# Side-chain swaps in a nanobody against a 20 kDa chaperonin

The target is a protein from Dikarya annotated as a chloroplastic 20 kDa chaperonin, possibly just one domain of it. The binding site spans a helical segment near its N terminus, several strands and the neighbouring loops.

Target sequence: MSTAIKSAKAIQPLLNRILIQRSKAETKTASGLFLPSSQAEKKLNEGTVLAVGPGGLDDSGKVHKIGLTVGQRVLLPAFGGTPINVGEEEFTLFKESEILAVINE

Starting nanobody: QVQLQESGGGLVQAGGSLRLSCAVSGSFFDIYLQDWYRQAPGKQRELVASLDSQGTINYADSVKGRFTITRDNAKNTVYLQMNSLKPEDTAVYYCHALILPLGRGGPVRRYWGQGTQVTVSS

The two are predicted to dock like this:
């Protein structure tokens, strides 16, 4: 009965949550040779913001708007976040407080 | 292959208006962000207007109240309506998009158009 999520745009983060695609290190050499499978894919501590929630509630019940925008690159903790698979693509939901920094380029 | 194409640039007198278009073509799953940048001679490229997949819009302070970004989702096209143009708006305008292209396990990628010249005469 379950229907797979077909697009990451169908995911609307709630409250202070943010949809991130975590960056992955290149696993090929310049010649195209793959590294061993134990090193085939390394997740970096950075990602790209794809969607943001409206914001979390503060102690008085007012919405604290998310301070990030779609398209920003961010520094992430090594662990955490809730993974979401959309088709063959993996995304991760984080709370705003779990994101360490914006990476300005 | 994903491609971005700008159109609508040209020469216009100060106080006039232009409407730029940026169409996204090719094979892709999702578009997360479509925005406009501009670059005047000798200056750094700057964000002018942005429109994300959630409908959030942002403008540079220098264009607020004069420029409007809109989107036709059916055509994967964004428009930049530029009113009350000033000589300071003279630049090459680039569309930019954050797109998940077709392909397994591929990351979202940034795409740029080739640019369209806008010249505002005094």
């Amino acid at each position: 009965m379950s229907t797979a999520i077909k697009s990451a745009k169908a995911i609307q983060p709630l409250l202070n949550r943010i949809l991130i695609q975590r960056s992955k290190a290149e696993t090929k050499t310049a010649s195209g040779l793959f590294l061993p499978s134990s090193q085939a894919e390394k997740k970096l501590n950075e990602g790209t913001v794809l969607a943001v929630g409206p914001g979390g509630l503060d102690d008085s019940g007012k919405v604290h708007k998310i301070g990030l925008t779609v398209g920003q690159r961010v520094l992430l903790p090594a662990f955490g976040g809730t993974p979401i698979n959309v088709g063959e693509e993996e995304f991760t939901l984080f709370k705003e407080s779990e994101i360490l920094a914006v990476i300005n380029e | 292959q994903v491609q971005l194409q700008e159109s609508g640039g040209g020469l216009v007198q100060a106080g006039g208006s232009l409407r730029l278009s940026c169409a996204v073509s090719g094979s892709f799953f999702d578009i997360y962000l479509q925005d406009w940048y501009r670059q005047a001679p000798g200056k750094q490229r700057e964000l002018v207007a942005s429109l994300d997949s959630q409908g959030t819009i942002n403008y540079a302070d220098s264009v607020k109240g004069r420029f409007t970004i809109t989107r036709d989702n059916a055509k994967n096209t964004v428009y930049l309506q530029m009113n009350s143009l000033k000589p300071e708006d003279t630049a090459v305008y680039y569309c930019h998009a954050l797109i998940l292209p077709l392909g397994r396990g591929g990351p979202v990628r940034r795409y740029w158009g080739q640019g369209t010249q806008v010249t505002v005469s005094s």

All structures and binding effects described here are computed predictions, not measurements. Residues are numbered sequentially along each chain, without an antibody numbering scheme. Every swap is in the binder, and each mutant is built on and compared with the reference, the best design so far.

## p.Gly106Arg

Q: Binder Gly106 in CDR3 only grazes target Gln21 and Glu89. What does arginine do here?

A: The mutant scores about level with the reference and is not kept. Arg106 still only grazes both residues, so a nearby acid evidently does not guarantee a salt bridge.

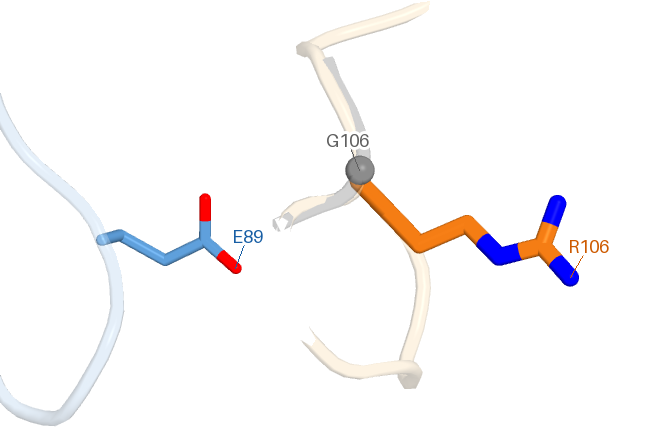
p.Gly106Arg near target Glu89, with the old side chain gray, the new one orange and target residues blue, as in all close-ups. Throughout, dashed lines are the polar contacts of just the one model drawn; the text counts only contacts that most of the models share.

## p.Ile31Asp and p.Pro107Leu

Q: Binder Ile31 (CDR1) brushes target Lys9, and binder Pro107 (CDR3) brushes target Gln21. How do aspartate and leucine fare?

A: They score far below the reference, with no reliable binding arrangement predicted. Lightly contacting residues may still shape their loops, but neither swap can be singled out.

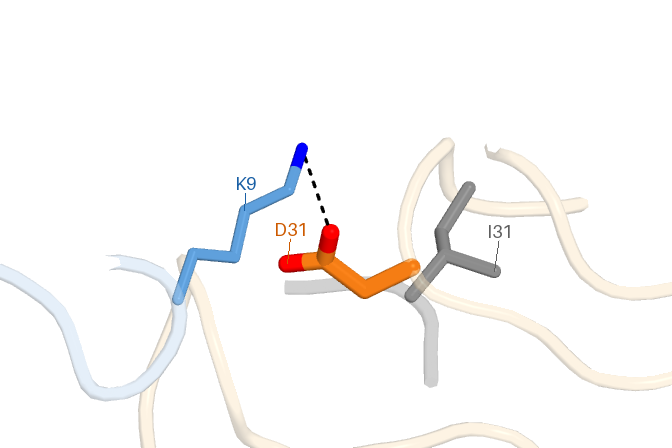
p.Ile31Asp beside target Lys9.

## p.Asp30Tyr and p.Leu98Gln

Q: Binder Asp30 (CDR1) hydrogen-bonds to target Ser7 and rests against Lys9. Binder Leu98 (CDR3) lies against target Thr48. What follows from tyrosine and glutamine, respectively?

A: This pair scores far below the reference, and its placement on the target is uncertain. Removing an acid beside a lysine could be costly, as could making a nonpolar contact polar.

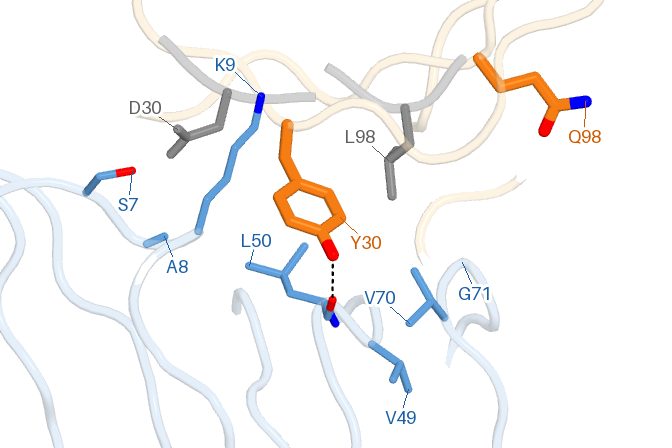
p.Asp30Tyr and p.Leu98Gln with target Ser7, Lys9, Leu50 and Val70.

## p.Leu98Phe and p.Gly106Leu

Q: Binder Leu98 contacts target Thr48, while binder Gly106 skims target Gln21 and Glu89. What if both become larger hydrophobic residues?

A: The mutant scores far below the reference and yields no trustworthy complex. Position 106 has already accepted arginine, so crowding at 98 is plausible, though unproven.

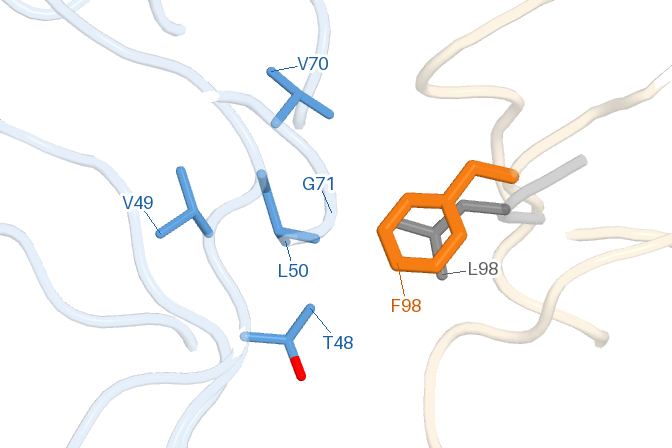
p.Leu98Phe near target Thr48, Leu50 and Val70.

## p.Ser53Ala

Q: Binder Ser53 in CDR2 sits against target Lys9. What happens without its hydroxyl?

A: Alanine scores roughly even with serine, and the reference stands. The Lys9 contact persists, although binder Val108 loses touch with target Thr48. The hydroxyl appears dispensable.

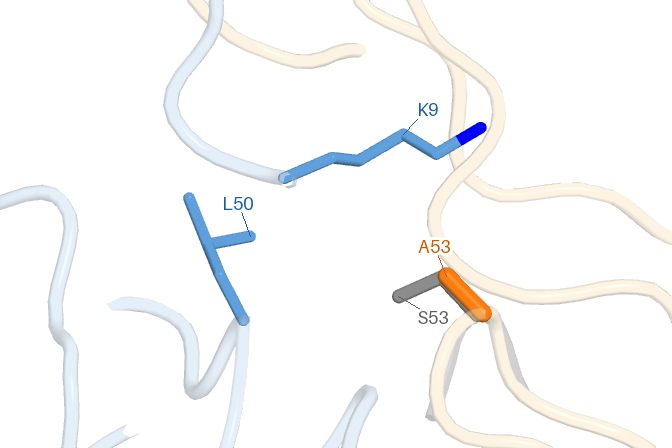
p.Ser53Ala with target Lys9 and Leu50.

## p.Leu33His and p.Gly106Asp

Q: Binder Leu33 (CDR1) leans on target Val70, and binder Gly106 lies at the fringe of target Gln21 and Glu89. How do histidine and aspartate compare?

A: Together they score far below the reference, leaving the binding mode unresolved. Histidine may be too polar for the valine, or aspartate may be repelled by Glu89.

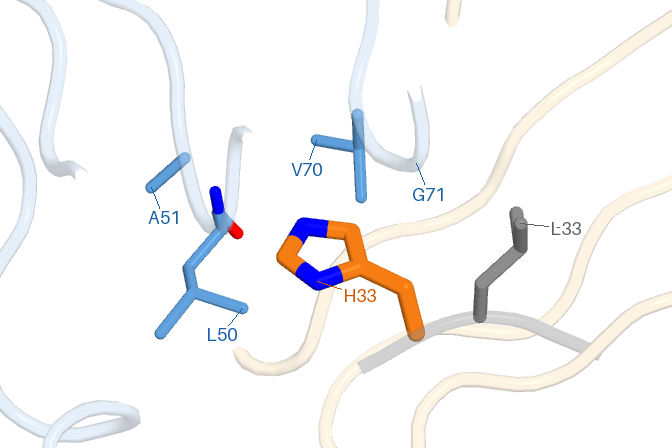
p.Leu33His near target Leu50 and Val70.

## p.Ser53Met and p.Leu100Ile

Q: Binder Ser53 meets target Lys9, and binder Leu100 (CDR3) has marginal contact with target Glu89 and Phe91. What do methionine and isoleucine bring?

A: The mutant scores above the reference and replaces it. Met53 keeps the Lys9 contact, while Ile100 has no consistent partner. Binder Ile31 gains a backbone hydrogen bond to target Lys9, and binder Gly105 loses one to target Glu89. Methionine may suit the lysine's hydrocarbon stem, but the credit cannot be divided between the swaps.

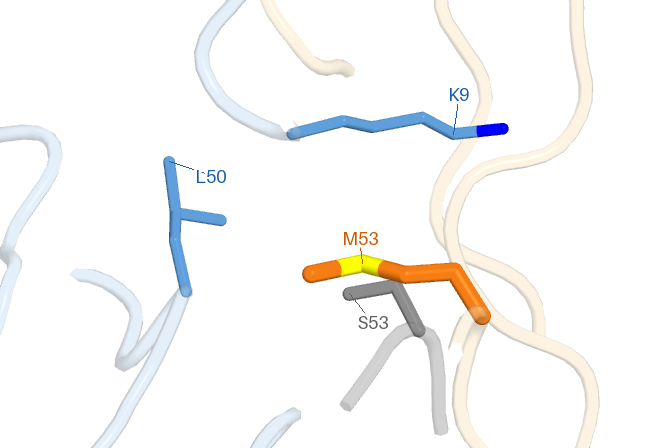
p.Ser53Met with target Lys9 and Leu50.

## p.Pro107Arg and p.Val108Pro

Q: Binder Pro107 grazes target Gln21 and Glu89. Binder Val108, also in CDR3, contacts target Leu50 and hydrogen-bonds through its backbone to Gln21. What comes of arginine at 107 and proline at 108?

A: The result scores far below the reference. Arg107 only brushes Gln21. Pro108 gives up the hydrogen bond and Leu50, touching target Thr48 instead. Binder Leu98 loses Thr48, while binder Gln54 gains contact with target Val52. Proline lacks a backbone NH and restricts the loop, which may explain the lost bond.

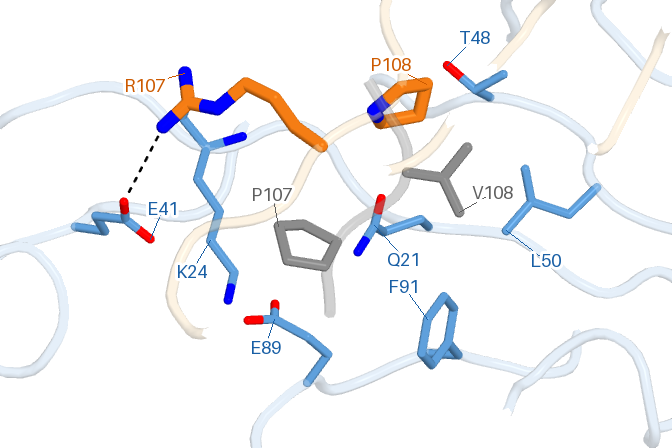
p.Pro107Arg and p.Val108Pro with target Gln21, Thr48, Leu50 and Glu89.

## p.Tyr32Phe and p.Pro107Arg

Q: Binder Tyr32 (CDR1) nestles against target Ala8, Lys9 and Leu50, and binder Pro107 skims target Gln21 and Glu89. How does phenylalanine at 32 fare alongside arginine at 107?

A: This combination scores above the reference, and both swaps are carried forward. Phe32 keeps all of tyrosine's partners. Arg107 hydrogen-bonds to the backbone of target Arg22 and lies along Lys24, while binder Ile31 loses its backbone bond to target Lys9. Either swap could supply the gain, and arginine's presence here points to Pro108 as the previous mutant's likely problem.

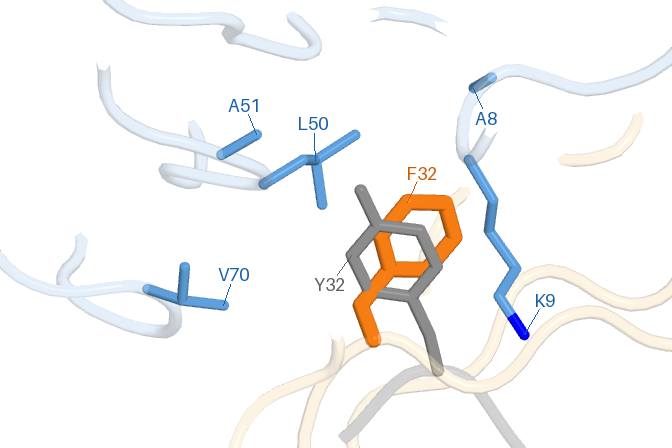
p.Tyr32Phe with target Ala8, Lys9 and Leu50.

## p.Ile100His

Q: In the current reference, binder Ile100 rests on target Phe91. What does histidine change?

A: Histidine scores above isoleucine, making this mutant the reference. His100 retains Phe91, perhaps with a better ring-to-ring fit. In CDR1, binder Phe29 reaches target Gly87, and binder Asp30 adds contact with target Ser7 and a hydrogen bond to the Ala8 backbone. Binder Asp30 and Phe32 release target Lys9, and binder Gly106 loses a backbone bond to target Gln21. The swap is responsible, but its mechanism is uncertain.

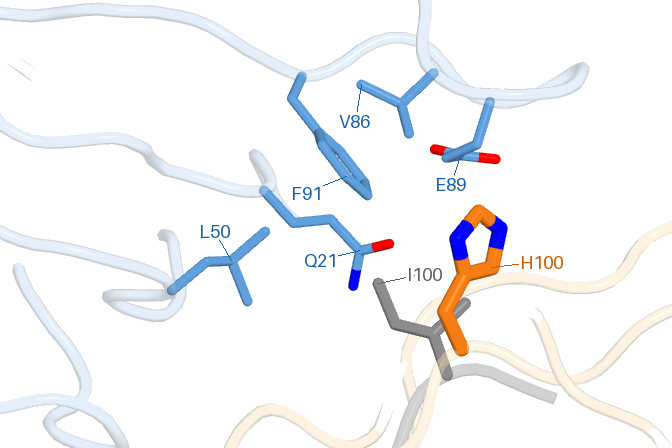
p.Ile100His near target Val86, Glu89 and Phe91.

## p.Phe32Tyr and p.Met53Phe

Q: Binder Phe32 now contacts target Ala8, Leu50 and Phe91, and binder Met53 covers target Ala8 and Lys9. What do tyrosine at 32 and phenylalanine at 53 do?

A: They score far below the reference. Tyr32 trades Leu50 and Phe91 for Lys9 and a hydrogen bond to the Ala8 backbone, while Phe53 trades Ala8 for target Ala51. Binder Phe29 and Asp30 lose their recent gains, and binder Asp30 and Ile31 return to Lys9. The new hydrogen bonds may not repay the lost nonpolar packing.

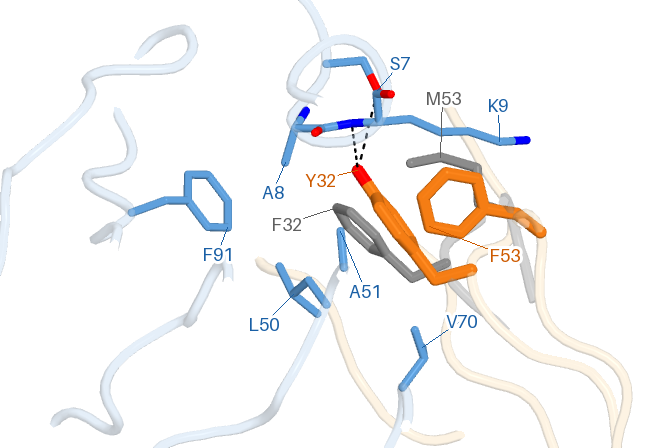
p.Phe32Tyr and p.Met53Phe with target Ala8, Lys9, Leu50 and Phe91.

## p.Met53Phe and p.Arg109Gln

Q: Binder Met53 touches target Ala8 and Lys9, whereas binder Arg109 (CDR3) has no lasting target contact. How do phenylalanine and glutamine fare?

A: The mutant scores on a par with the reference, which stays. Phe53 meets Lys9 and target Ala51, and Gln109 remains unengaged. Binder Phe29 and Asp30 again lose their recent gains as binder residues 30 to 32 engage Lys9. That shift seems tolerable, casting suspicion on Tyr32 in the previous mutant.

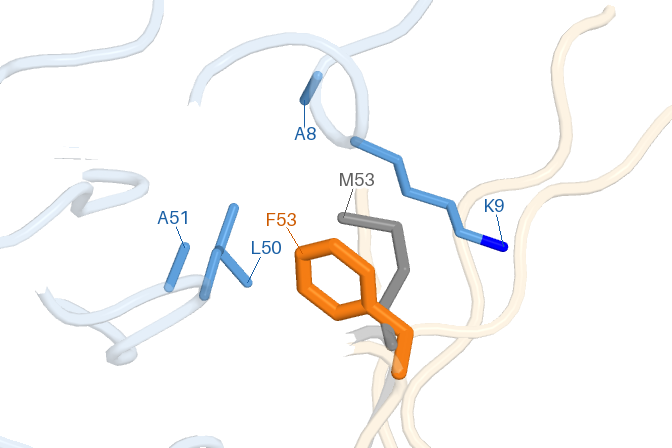
p.Met53Phe with target Ala8, Lys9 and Ala51.

## p.Leu98Phe and p.Arg109Tyr

Q: Binder Leu98 lies against target Thr48, and binder Arg109 has no regular partner. What if both become aromatic?

A: With no dependable complex predicted, the mutant scores far below the reference. Phe98 has now fared poorly with different companions, suggesting limited room, though Tyr109 may contribute.

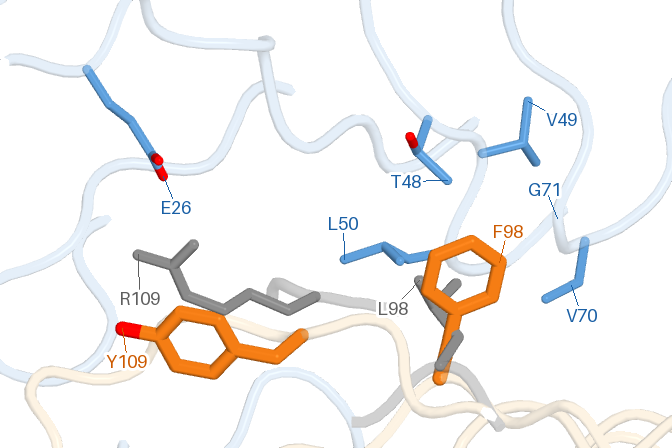
p.Leu98Phe and p.Arg109Tyr with target Glu26, Thr48 and Leu50.

## p.Phe32Tyr

Q: Binder Phe32 sits among target Ala8, Leu50 and Phe91. What does adding a hydroxyl do by itself?

A: Tyrosine scores far below phenylalanine. It keeps the same partners, but binder Phe29, Asp30 and His100 lose their packing against target Gly87, Ala8 and Phe91, respectively. The hydroxyl probably fits this nonpolar patch poorly and displaces neighbouring side chains.

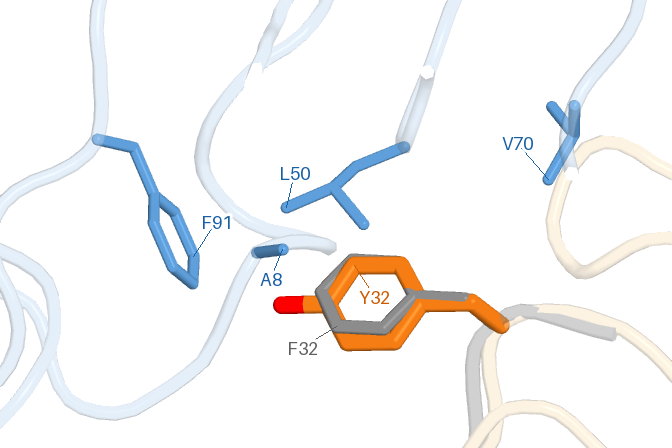
p.Phe32Tyr among target Ala8, Leu50, Val70 and Phe91.

## p.Phe29Ala and p.Phe32Tyr

Q: Binder Phe29 touches target Gly87, and binder Phe32 touches target Ala8, Leu50 and Phe91. What happens with alanine at 29 and tyrosine at 32?

A: The pair scores far below the reference. Ala29 has no stable contact, binder Tyr32 and His100 both lose Phe91, and binder Asp30 stops packing against Ala8. Tyr32 alone causes a large drop, so the value of Phe29 remains unknown.

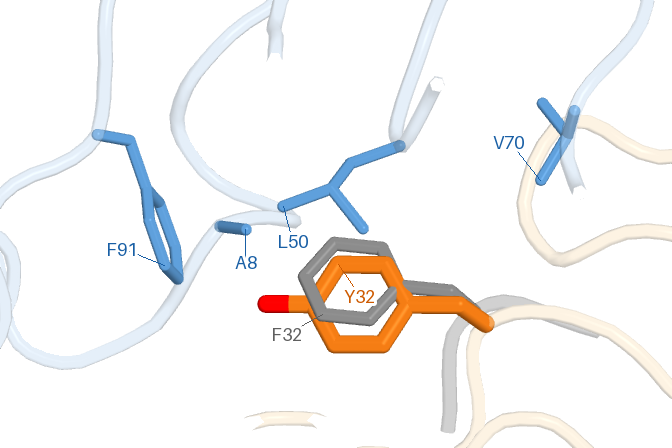
p.Phe32Tyr with target Ala8, Leu50 and Phe91.

## p.Phe32Tyr and p.Arg107Gly

Q: Binder Phe32 contacts target Ala8, Leu50 and Phe91. Binder Arg107 now forms a salt bridge with target Glu89, hydrogen-bonds to the Arg22 backbone and lies against Gln21 and the like-charged Lys24. How do tyrosine and glycine compare?

A: This mutant scores far below the reference. Gly107 merely grazes Gln21 and Glu89. Tyr32 loses Phe91, binder His100 shifts from Phe91 to Glu89, and binder Phe29 and Asp30 lose packing against target Gly87 and Ala8. Removing the salt bridge plausibly hurts, but Tyr32 masks its cost.

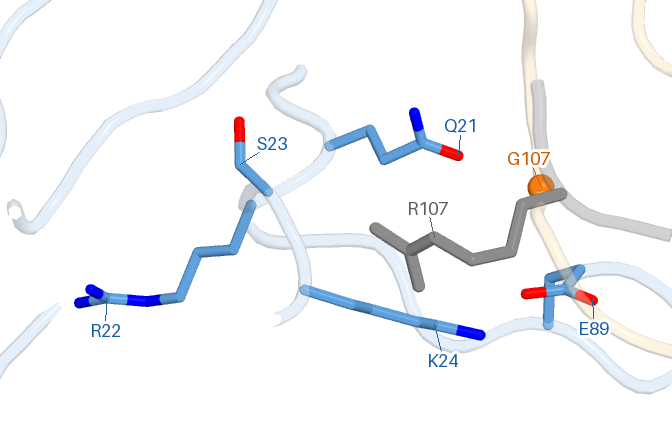
p.Arg107Gly with target Gln21, Arg22, Lys24 and Glu89.

## p.Met53Phe

Q: Binder Met53 rests against target Ala8 and Lys9. What does phenylalanine do alone?

A: It scores about the same as methionine and is not adopted. Phe53 contacts Lys9 and target Ala51. Binder residues 30 to 32 engage Lys9, while binder Phe29 loses target Gly87 and binder Asp30 loses its Ser7 packing and Ala8 backbone bond. The two arrangements appear interchangeable, so those CDR1 contacts alone are unlikely to explain histidine's benefit at 100.

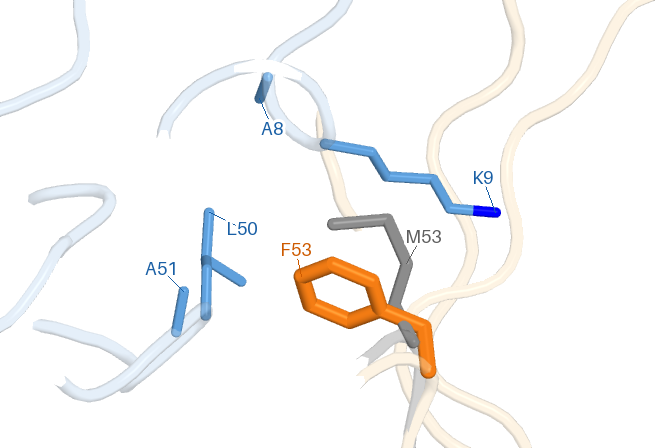
p.Met53Phe beside target Ala8, Lys9, Leu50 and Ala51.

## The resulting design

The best design carries p.Tyr32Phe, p.Ser53Met, p.Leu100His and p.Pro107Arg. It scores far above the starting nanobody and has a confidently predicted interface.

Final sequence: QVQLQESGGGLVQAGGSLRLSCAVSGSFFDIFLQDWYRQAPGKQRELVASLDMQGTINYADSVKGRFTITRDNAKNTVYLQMNSLKPEDTAVYYCHALIHPLGRGGRVRRYWGQGTQVTVSS

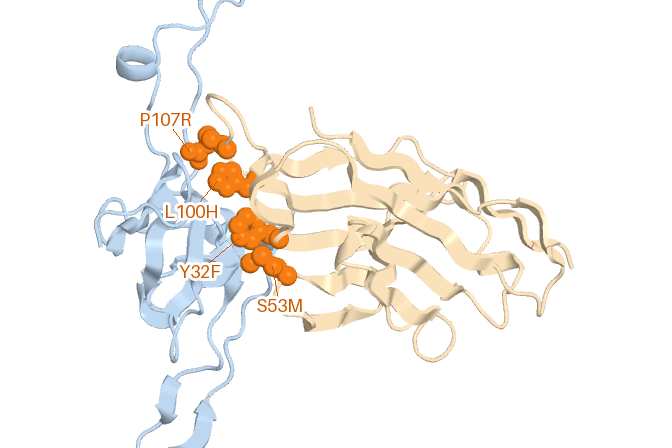
The whole final complex, with the target pale blue, the binder pale orange and side chains that differ from the start as orange spheres.

## What this target wants

The predictions favor ring side chains around the target's nonpolar patch: phenylalanine at binder position 32, against target Ala8, Leu50 and Phe91, and histidine at 100, against Phe91. Single swaps support both choices. Binder position 53, beside target Lys9, accepts methionine or phenylalanine.

Arginine at binder position 107 is modelled reaching target Glu89 and the Arg22 backbone, although its contribution is never isolated. Other binder residues that appear worth keeping are Val108 for its backbone bond to target Gln21, Leu98 against target Thr48, Leu33 against target Val70 and Asp30 bonded to target Ser7. Binder Asp52, Gln54 and Arg110 contact target Val70, Val52 and Gly71, respectively, but remain untested.

The predictions argue most clearly against tyrosine at binder position 32. Proline at 108 and phenylalanine or glutamine at 98 also look unfavorable, though that evidence comes only from paired swaps.